Biochemist: The target is the sigma factor serine-protein kinase from Desulfovibrionales.

Target sequence: MTQNCVTLRIPATLDSLAGAQAFLRERSTALGVPELLLGRLELVLEELVVNIGSYAYPDDEGDMEVGCEVLREAPGAPAMLCIILRDWGVPFDPLGKETPDLDADIESRPVGGLGIYLIRELTDRCEYQRNGDANEFRAYLRMEDTQ

Starting minibinder: EREREREREREKKEEKEEEVIATIKSLFKIYRRIILARKKNKDDDDEEDVKRSRVDEQRFMYLIILLWKSYKNQ

A model of the two together, with the target as the first chain:
Amino acid sequence: MTQNCVTLRIPATLDSLAGAQAFLRERSTALGVPELLLGRLELVLEELVVNIGSYAYPDDEGDMEVGCEVLREAPGAPAMLCIILRDWGVPFDPLGKETPDLDADIESRPVGGLGIYLIRELTDRCEYQRNGDANEFRAYLRMEDTQ
Amino acid sequence: EREREREREREKKEEKEEEVIATIKSLFKIYRRIILARKKNKDDDDEEDVKRSRVDEQRFMYLIILLWKSYKNQ
């Protein structure tokens, strides 16, 4: 699946975000992804670029790859937009952070985990894998039709 | 009929989601500017400005999360 994905290689910095969003928007539109999902895609990508730049490359700069595909996980299953990110920084699993207790007072709440919490709320499933020297992250969004 | 009413309800929900996402995008622009300003001013930060910047960052992310969850729970 990811071996044949069209990707864009960019610096893992906020300066690259607009270009990465435009690339994934164009790619997703060509794949038939509904406009509503493009808004979620842009939010998910922004938070992931921030996390990769901050945690995979804490002391220096490095590159990342971004891509997306449309897939069905089984015959008859709904089509899914899969957003794929890869970097070559230090091992960093965003899904390993504790889920914050949103019912606690904001000032008493632990810092961290808010970004991945939002990503999980915007998507249907997330996956992380360390593959050799690379961190690989996938987020899945079910392509809506009106049900 | 009930099927037509359900279709109207779905259309209203989709319009609401578009509004919520647009609002969140606007908040993300502010949030991103806070992050960029903090990175550029690291060498000259005093302790109070760093603490206030972190609190502002948390507040914007919490607002975004609460806005999305409020929409989802309707």
């Amino acid at each position: 699946m990811t071996q044949n994905c069209v990707t864009l290689r960019i610096p893992a910095t906020l300066d690259s975000l607009a270009g990465a969003q435009a690339f994934l928007r164009e790619r997703s539109t060509a794949l038939g992804v509904p406009e509503l999902l493009l808004g979620r895609l842009e939010l998910v990508l922004e938070e992931l670029v921030v996390n990769i730049g901050s945690y995979a490359y804490p002391d220096d700069e490095g590159d990342m790859e971004v891509g997306c595909e449309v897939l069905r996980e089984a015959p008859g299953a709904p089509a899914m937009l899969c957003i794929i990110l890869r970097d070559w920084g230090v091992p960093f699993d965003p899904l390993g952070k504790e889920t914050p207790d949103l019912d606690a007072d904001i000032e008493s709440r632990p810092v961290g985990g808010l970004g991945i919490y939002l990503i999980r709320e915007l998507t249907d499933r997330c996956e992380y894998q360390r593959n050799g020297d690379a961190n690989e992250f996938r987020a899945y969004l079910r392509m809506e039709d009106t049900q | 009929e009930r099927e037509r009413e359900r279709e109207r309800e779905r259309e209203k929900k989709e319009e609401k989601e578009e509004e919520v996402i647009a609002t969140i995008k606007s908040l993300f622009k502010i949030y991103r500017r806070i992050i960029l300003a903090r990175k550029k001013n690291k060498d000259d930060d005093d302790e109070e400005d760093v603490k206030r910047s972190r609190v502002d960052e948390q507040r914007f992310m919490y607002l975004i999360i609460l806005l999305w969850k409020s929409y989802k729970n309707q």

All structures and outcomes here are computed predictions, with no measurements behind them.

The first mutant puts tyrosine in place of the binder's Gln58, which grazes the target's Ile106, Val111 and Leu114 from the second helix. Is it predicted to lose or gain affinity?

Structural biologist: Neither, so the parent sequence stays. Tyrosine packs against the target's Ile106, Arg109 and Leu114 and hydrogen-bonds to the Leu102 backbone. But the binder's Tyr62 loses Arg109 and its Lys69 loses Leu102, so the changes may cancel.

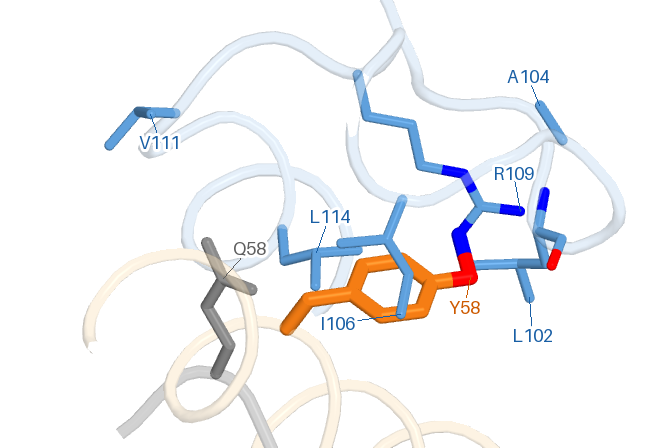
Tyrosine in place of Gln58 near Leu102, Ile106, Arg109 and Leu114, with the old side chain gray, the new one orange and target residues blue. Only one of the repeated predictions is pictured each time, with dashes for its possible hydrogen bonds; some don't hold up in repeat predictions, and the text doesn't count them.

Biochemist: Next come alanine in place of Glu17, valine in place of Ile24 and arginine in place of Lys69. On the target, Glu17 touches Leu36 and pairs with Arg40, Ile24 touches Leu43, and Lys69 contacts Leu102, Tyr117 and Glu121. Explain how predicted affinity responds.

Structural biologist: It falls sharply, and no reliable pose emerges. Alanine cannot form the Arg40 salt bridge, which may matter, but the mutations can't be judged separately here.

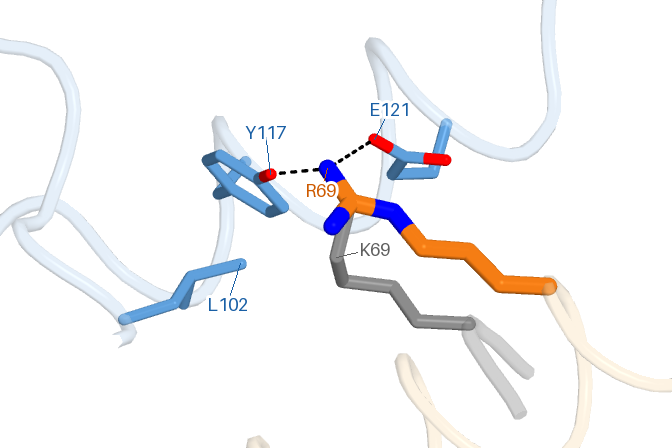
Arginine in place of Lys69, with the target's Leu102, Tyr117 and Glu121.

Biochemist: What is the expected affinity change with phenylalanine in place of Ile64, which rests on the target's Leu118?

Structural biologist: A decrease, with the binder's placement uncertain. There may be too little room for an aromatic ring.

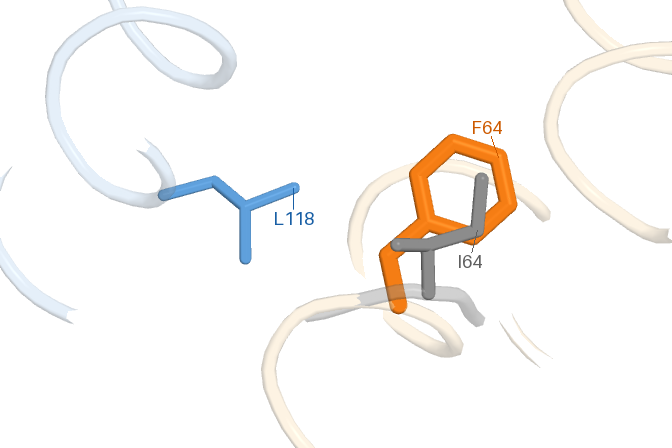
Phenylalanine in place of Ile64, beside the target's Leu118.

Biochemist: The binder's Trp68 lies against the target's Arg40, Glu121 and Leu122 and hydrogen-bonds to the Glu121 backbone. Does lysine in its place lose or gain affinity?

Structural biologist: It is predicted to lose a great deal, and has no dependable pose. A thin, flexible chain probably cannot replace the broad indole ring, even with a charge that suits Glu121.

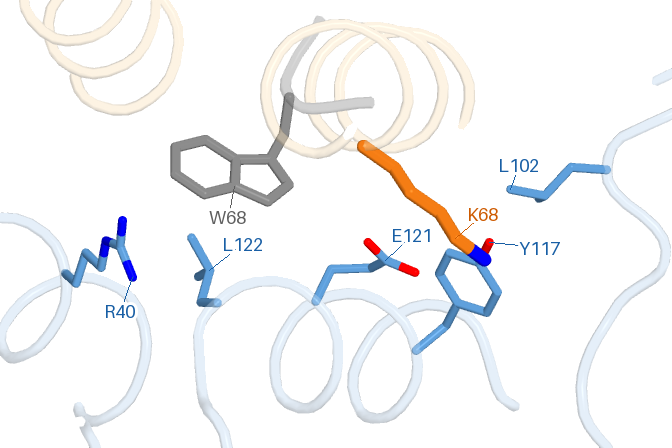
Lysine in place of Trp68, overlaid on the parent's pose, near the target's Arg40, Glu121 and Leu122.

Biochemist: Explain what happens with valine in place of Glu17, the first-helix residue that meets the target's Leu36 and Arg40.

Structural biologist: Predicted affinity drops, and the docking is unresolved. Valine could suit a leucine neighbor, but it offers Arg40 no opposite charge.

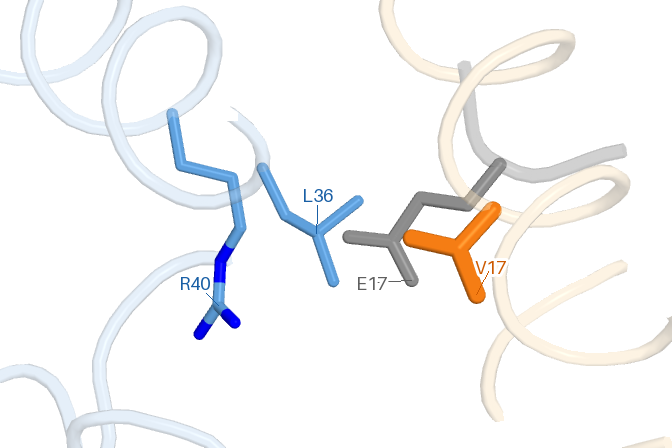
Valine in place of Glu17, with the target's Leu36 and Arg40.

Biochemist: The binder's own Leu36 packs against the target's Leu14. What change is expected with phenylalanine in its place?

Structural biologist: None to speak of. The ring only brushes the target's Leu14 and Asp15, so its bulk seems to add little, although the binder's Glu14 and Ile21 pick up contacts elsewhere.

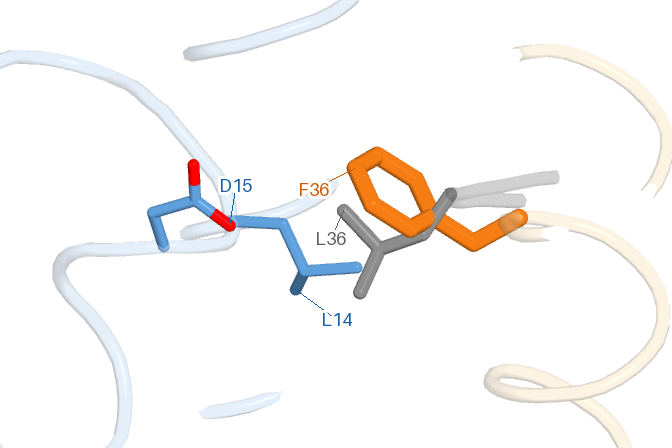
Phenylalanine in place of the binder's Leu36, near the target's Leu14 and Asp15.

Biochemist: Does leucine in place of Phe28, which sits against the target's Leu43, Glu46 and Leu118, lose or gain affinity?

Structural biologist: Neither, in the prediction. Leucine lightly touches those residues and Glu47, while the binder shifts, trading some contacts for others. The ring appears dispensable, but the parent sequence stands.

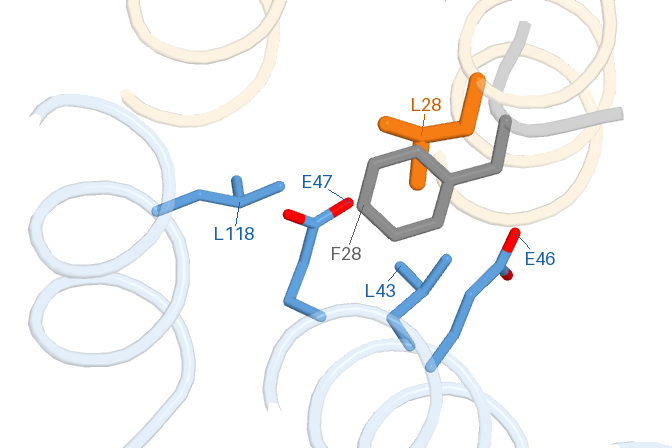
Leucine in place of Phe28, among the target's Leu43, Glu46, Glu47 and Leu118.

Biochemist: Explain whether aspartate in place of Glu17, the partner of the target's Arg40 and Leu36, gains or loses affinity.

Structural biologist: The model has it losing affinity, without a trustworthy pose. Aspartate keeps the charge but is a carbon shorter, which suggests that reach matters too.

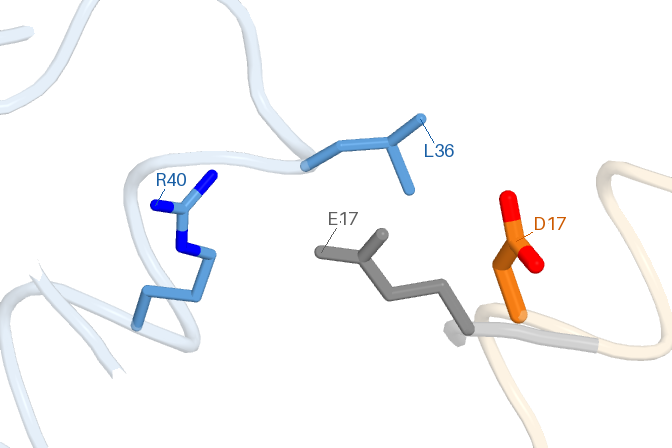
Aspartate in place of Glu17, with the target's Leu36 and Arg40.

Biochemist: The binder's Tyr62 contacts the target's Leu102, Ile106, Arg109 and Leu114. What is the expected change with isoleucine in its place?

Structural biologist: An increase, and this mutant becomes the parent sequence. Isoleucine keeps only Ile106 and Leu114, and a compact aliphatic group may fit them better. Elsewhere, the binder's Glu14 gains the target's Leu36 and Ile21 gains Arg40, while the binder's Leu36 and Lys69 lose some packing.

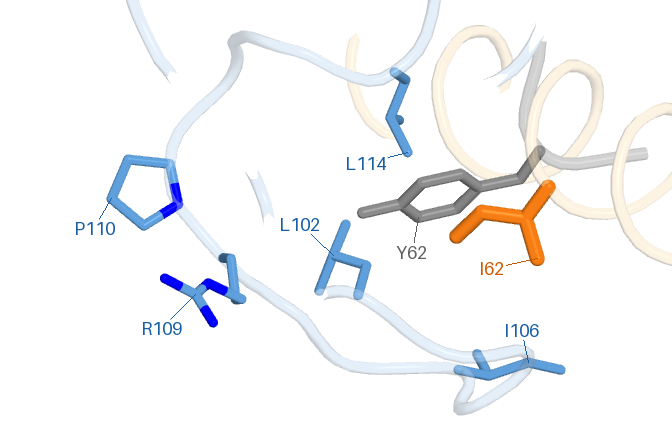
Isoleucine in place of Tyr62, near the target's Leu102, Ile106, Arg109 and Leu114.

Biochemist: Now take proline in place of Glu17, leucine in place of Met61 and arginine in place of Lys69. On the target, Glu17 meets Leu36 and Arg40, Met61 touches Leu114, and Lys69 bonds with Tyr117 and Glu121. Loss or gain?

Structural biologist: A large predicted loss. Pro17 keeps Leu36 but not the Arg40 salt bridge, and Leu61 keeps Leu114. Arg69 retains the Tyr117 hydrogen bond and touches Glu121 without a salt bridge. I suspect proline, which also disrupts helices, but it isn't isolated.

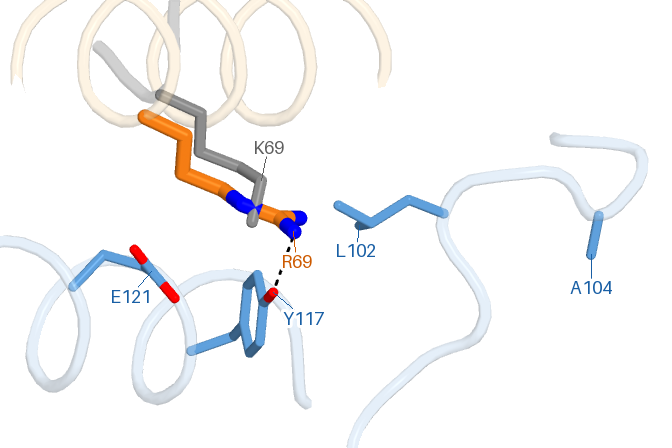
Arginine in place of Lys69, beside the target's Tyr117 and Glu121.

Biochemist: In this parent sequence, Phe28 contacts the target's Leu43, Glu46, Glu47 and Leu118. Explain how leucine in its place fares.

Structural biologist: Predicted affinity is conserved, and the mutation isn't kept. Leucine packs only against Glu46, while the binder's Gln58 reaches the target's Arg109. Either hydrophobic side chain seems adequate.

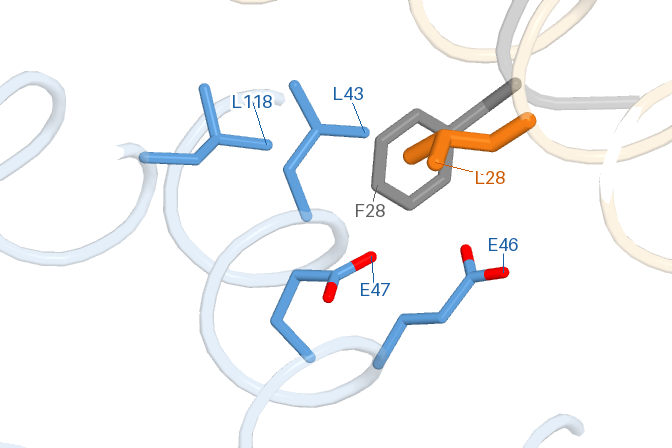
Leucine in place of Phe28, with the target's Leu43, Glu46, Glu47 and Leu118.

Biochemist: What change is expected with aspartate in place of Trp68, which covers the target's Arg40, Glu121 and Leu122?

Structural biologist: A steep decrease, with no convincing pose. Since both charges fare badly here, the likely cause is losing the ring's packing and backbone hydrogen bond.

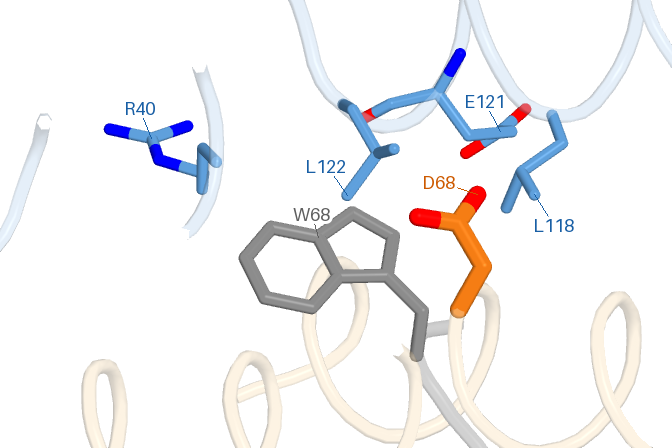
Aspartate in place of Trp68, overlaid on the parent's pose, near the target's Arg40, Glu121 and Leu122.

Biochemist: Lys69 hydrogen-bonds to the target's Tyr117 and forms a salt bridge with Glu121. Does arginine in its place, alone, lose or gain affinity?

Structural biologist: Neither is predicted, so lysine stays. Arginine keeps the hydrogen bond and packs against the target's Leu102 and Glu121, without the salt bridge. That points to the accompanying mutations as the trouble in the earlier combinations.

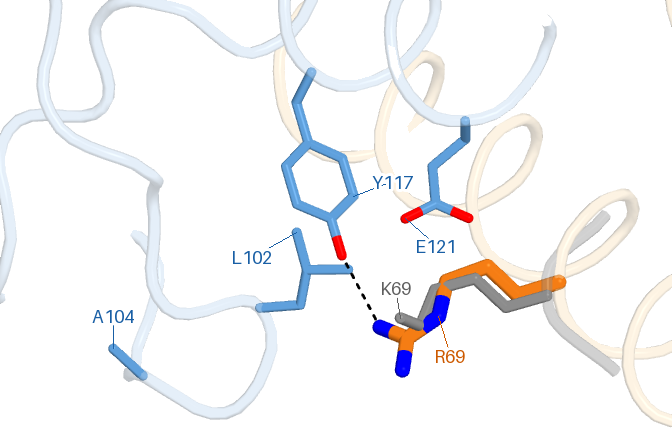
Arginine in place of Lys69, near the target's Leu102, Tyr117 and Glu121.

Biochemist: Explain whether alanine in place of Ile64, the neighbor of the target's Leu118, gains or loses affinity.

Structural biologist: It gains predicted affinity and joins Ile62 in the parent sequence. Alanine hardly reaches Leu118, but the binder's Met61 now meets the target's Gly115, and Ile65 meets Leu102. Less bulk may let the helix settle closer, which would also fit the phenylalanine result.

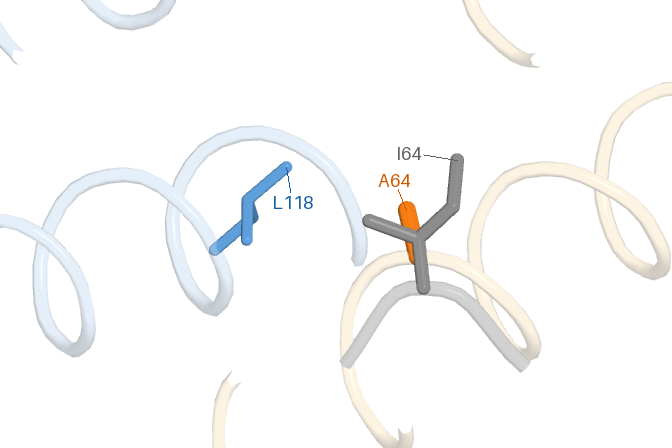
Alanine in place of Ile64, beside the target's Leu118.

Biochemist: What is the expected change with isoleucine in place of Lys69, the partner of the target's Tyr117 and Glu121?

Structural biologist: Essentially none, and the parent sequence remains. Isoleucine packs against both without polar bonds, while the binder's Arg32 gains a salt bridge to the target's Glu47 and contact with Val50. Charge at position 69 seems optional.

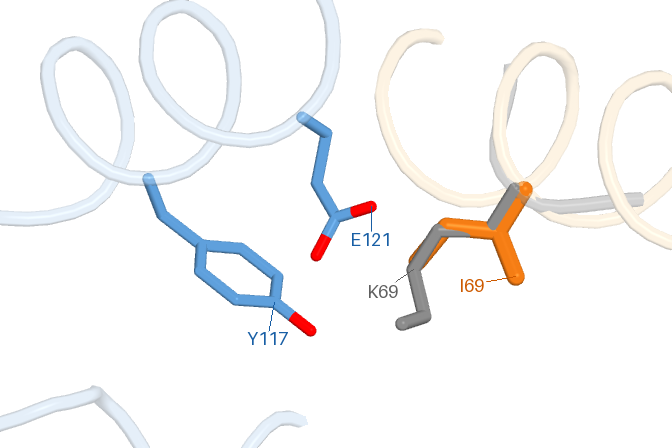
Isoleucine in place of Lys69, with the target's Tyr117 and Glu121.

Biochemist: Consider valine in place of Ile21, leucine in place of Phe28 and lysine in place of Tyr31. On the target, Ile21 touches Gly39, Arg40 and Leu43, Phe28 touches Leu43, Glu46 and Leu118, and Tyr31 hydrogen-bonds to Glu47. Loss or gain?

Structural biologist: A large predicted gain, so all three carry forward. Val21 keeps Gly39 and Leu43, Leu28 holds the old contacts and adds Glu47, and Lys31 forms a salt bridge with Glu47, though the binder's Met61 loses Gly115. A positive charge plausibly suits that acidic patch, and Leu28 alone was neutral in earlier parents, but no single mutation can take the credit.

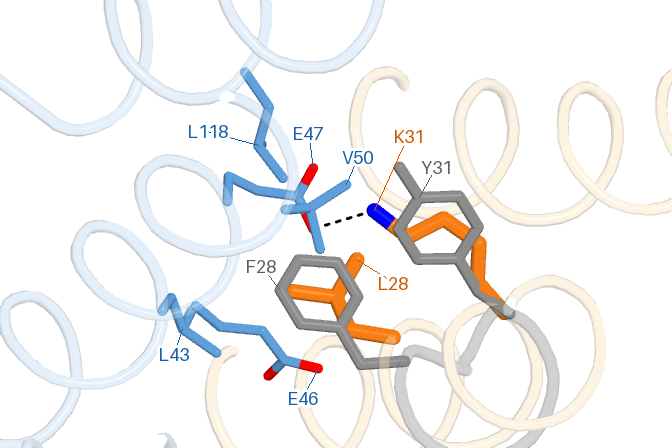
Leucine in place of Phe28 and lysine in place of Tyr31, near the target's Leu43, Glu46, Glu47 and Leu118.

Biochemist: Which design comes out best overall?

Structural biologist: That last mutant, carrying Val21, Leu28, Lys31, Ile62 and Ala64. It has a confidently modelled interface and is predicted to bind far better than the start.

Final sequence: EREREREREREKKEEKEEEVVATIKSLLKIKRRIILARKKNKDDDDEEDVKRSRVDEQRFMILAILLWKSYKNQ

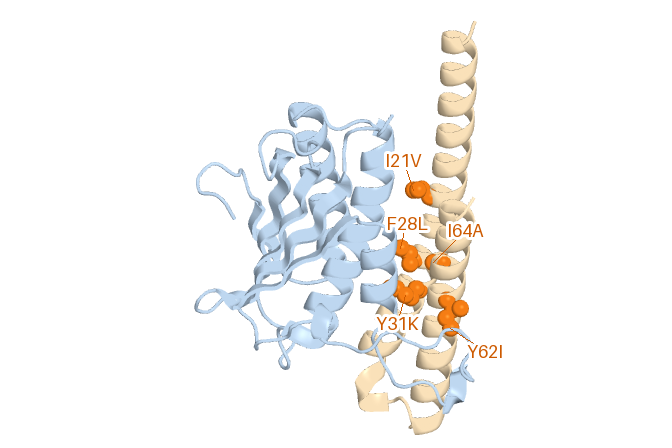
The final complex, with the target pale blue, the binder pale orange and side chains that differ from the start as orange spheres.

Biochemist: What does this target want from a binder?

Structural biologist: The predictions favor a hydrophobic center with modest side chains. On the first helix, Val21, Ile24 and Leu28 cover the target's Leu43. On the second, Met61, Ile62 and Ile65 share the patch formed by the target's Ile106, Leu114 and Leu118, with small Ala64 alongside. The large ring to keep is Trp68, against the target's Arg40, Glu121 and Leu122.

Around that center they favor complementary charges: Glu17 for the target's Arg40, and Lys25, Lys31 and Arg32 for its Glu42, Glu47 and Glu46, respectively. The binder's Lys69 and Lys72 pair with Glu121, though position 69 also tolerates arginine or isoleucine.

They offer no clear reward for aromatic rings at binder positions 36 or 58, and they argue against shortening or neutralizing Glu17, adding bulk at 64, or trading Trp68 for a charged residue.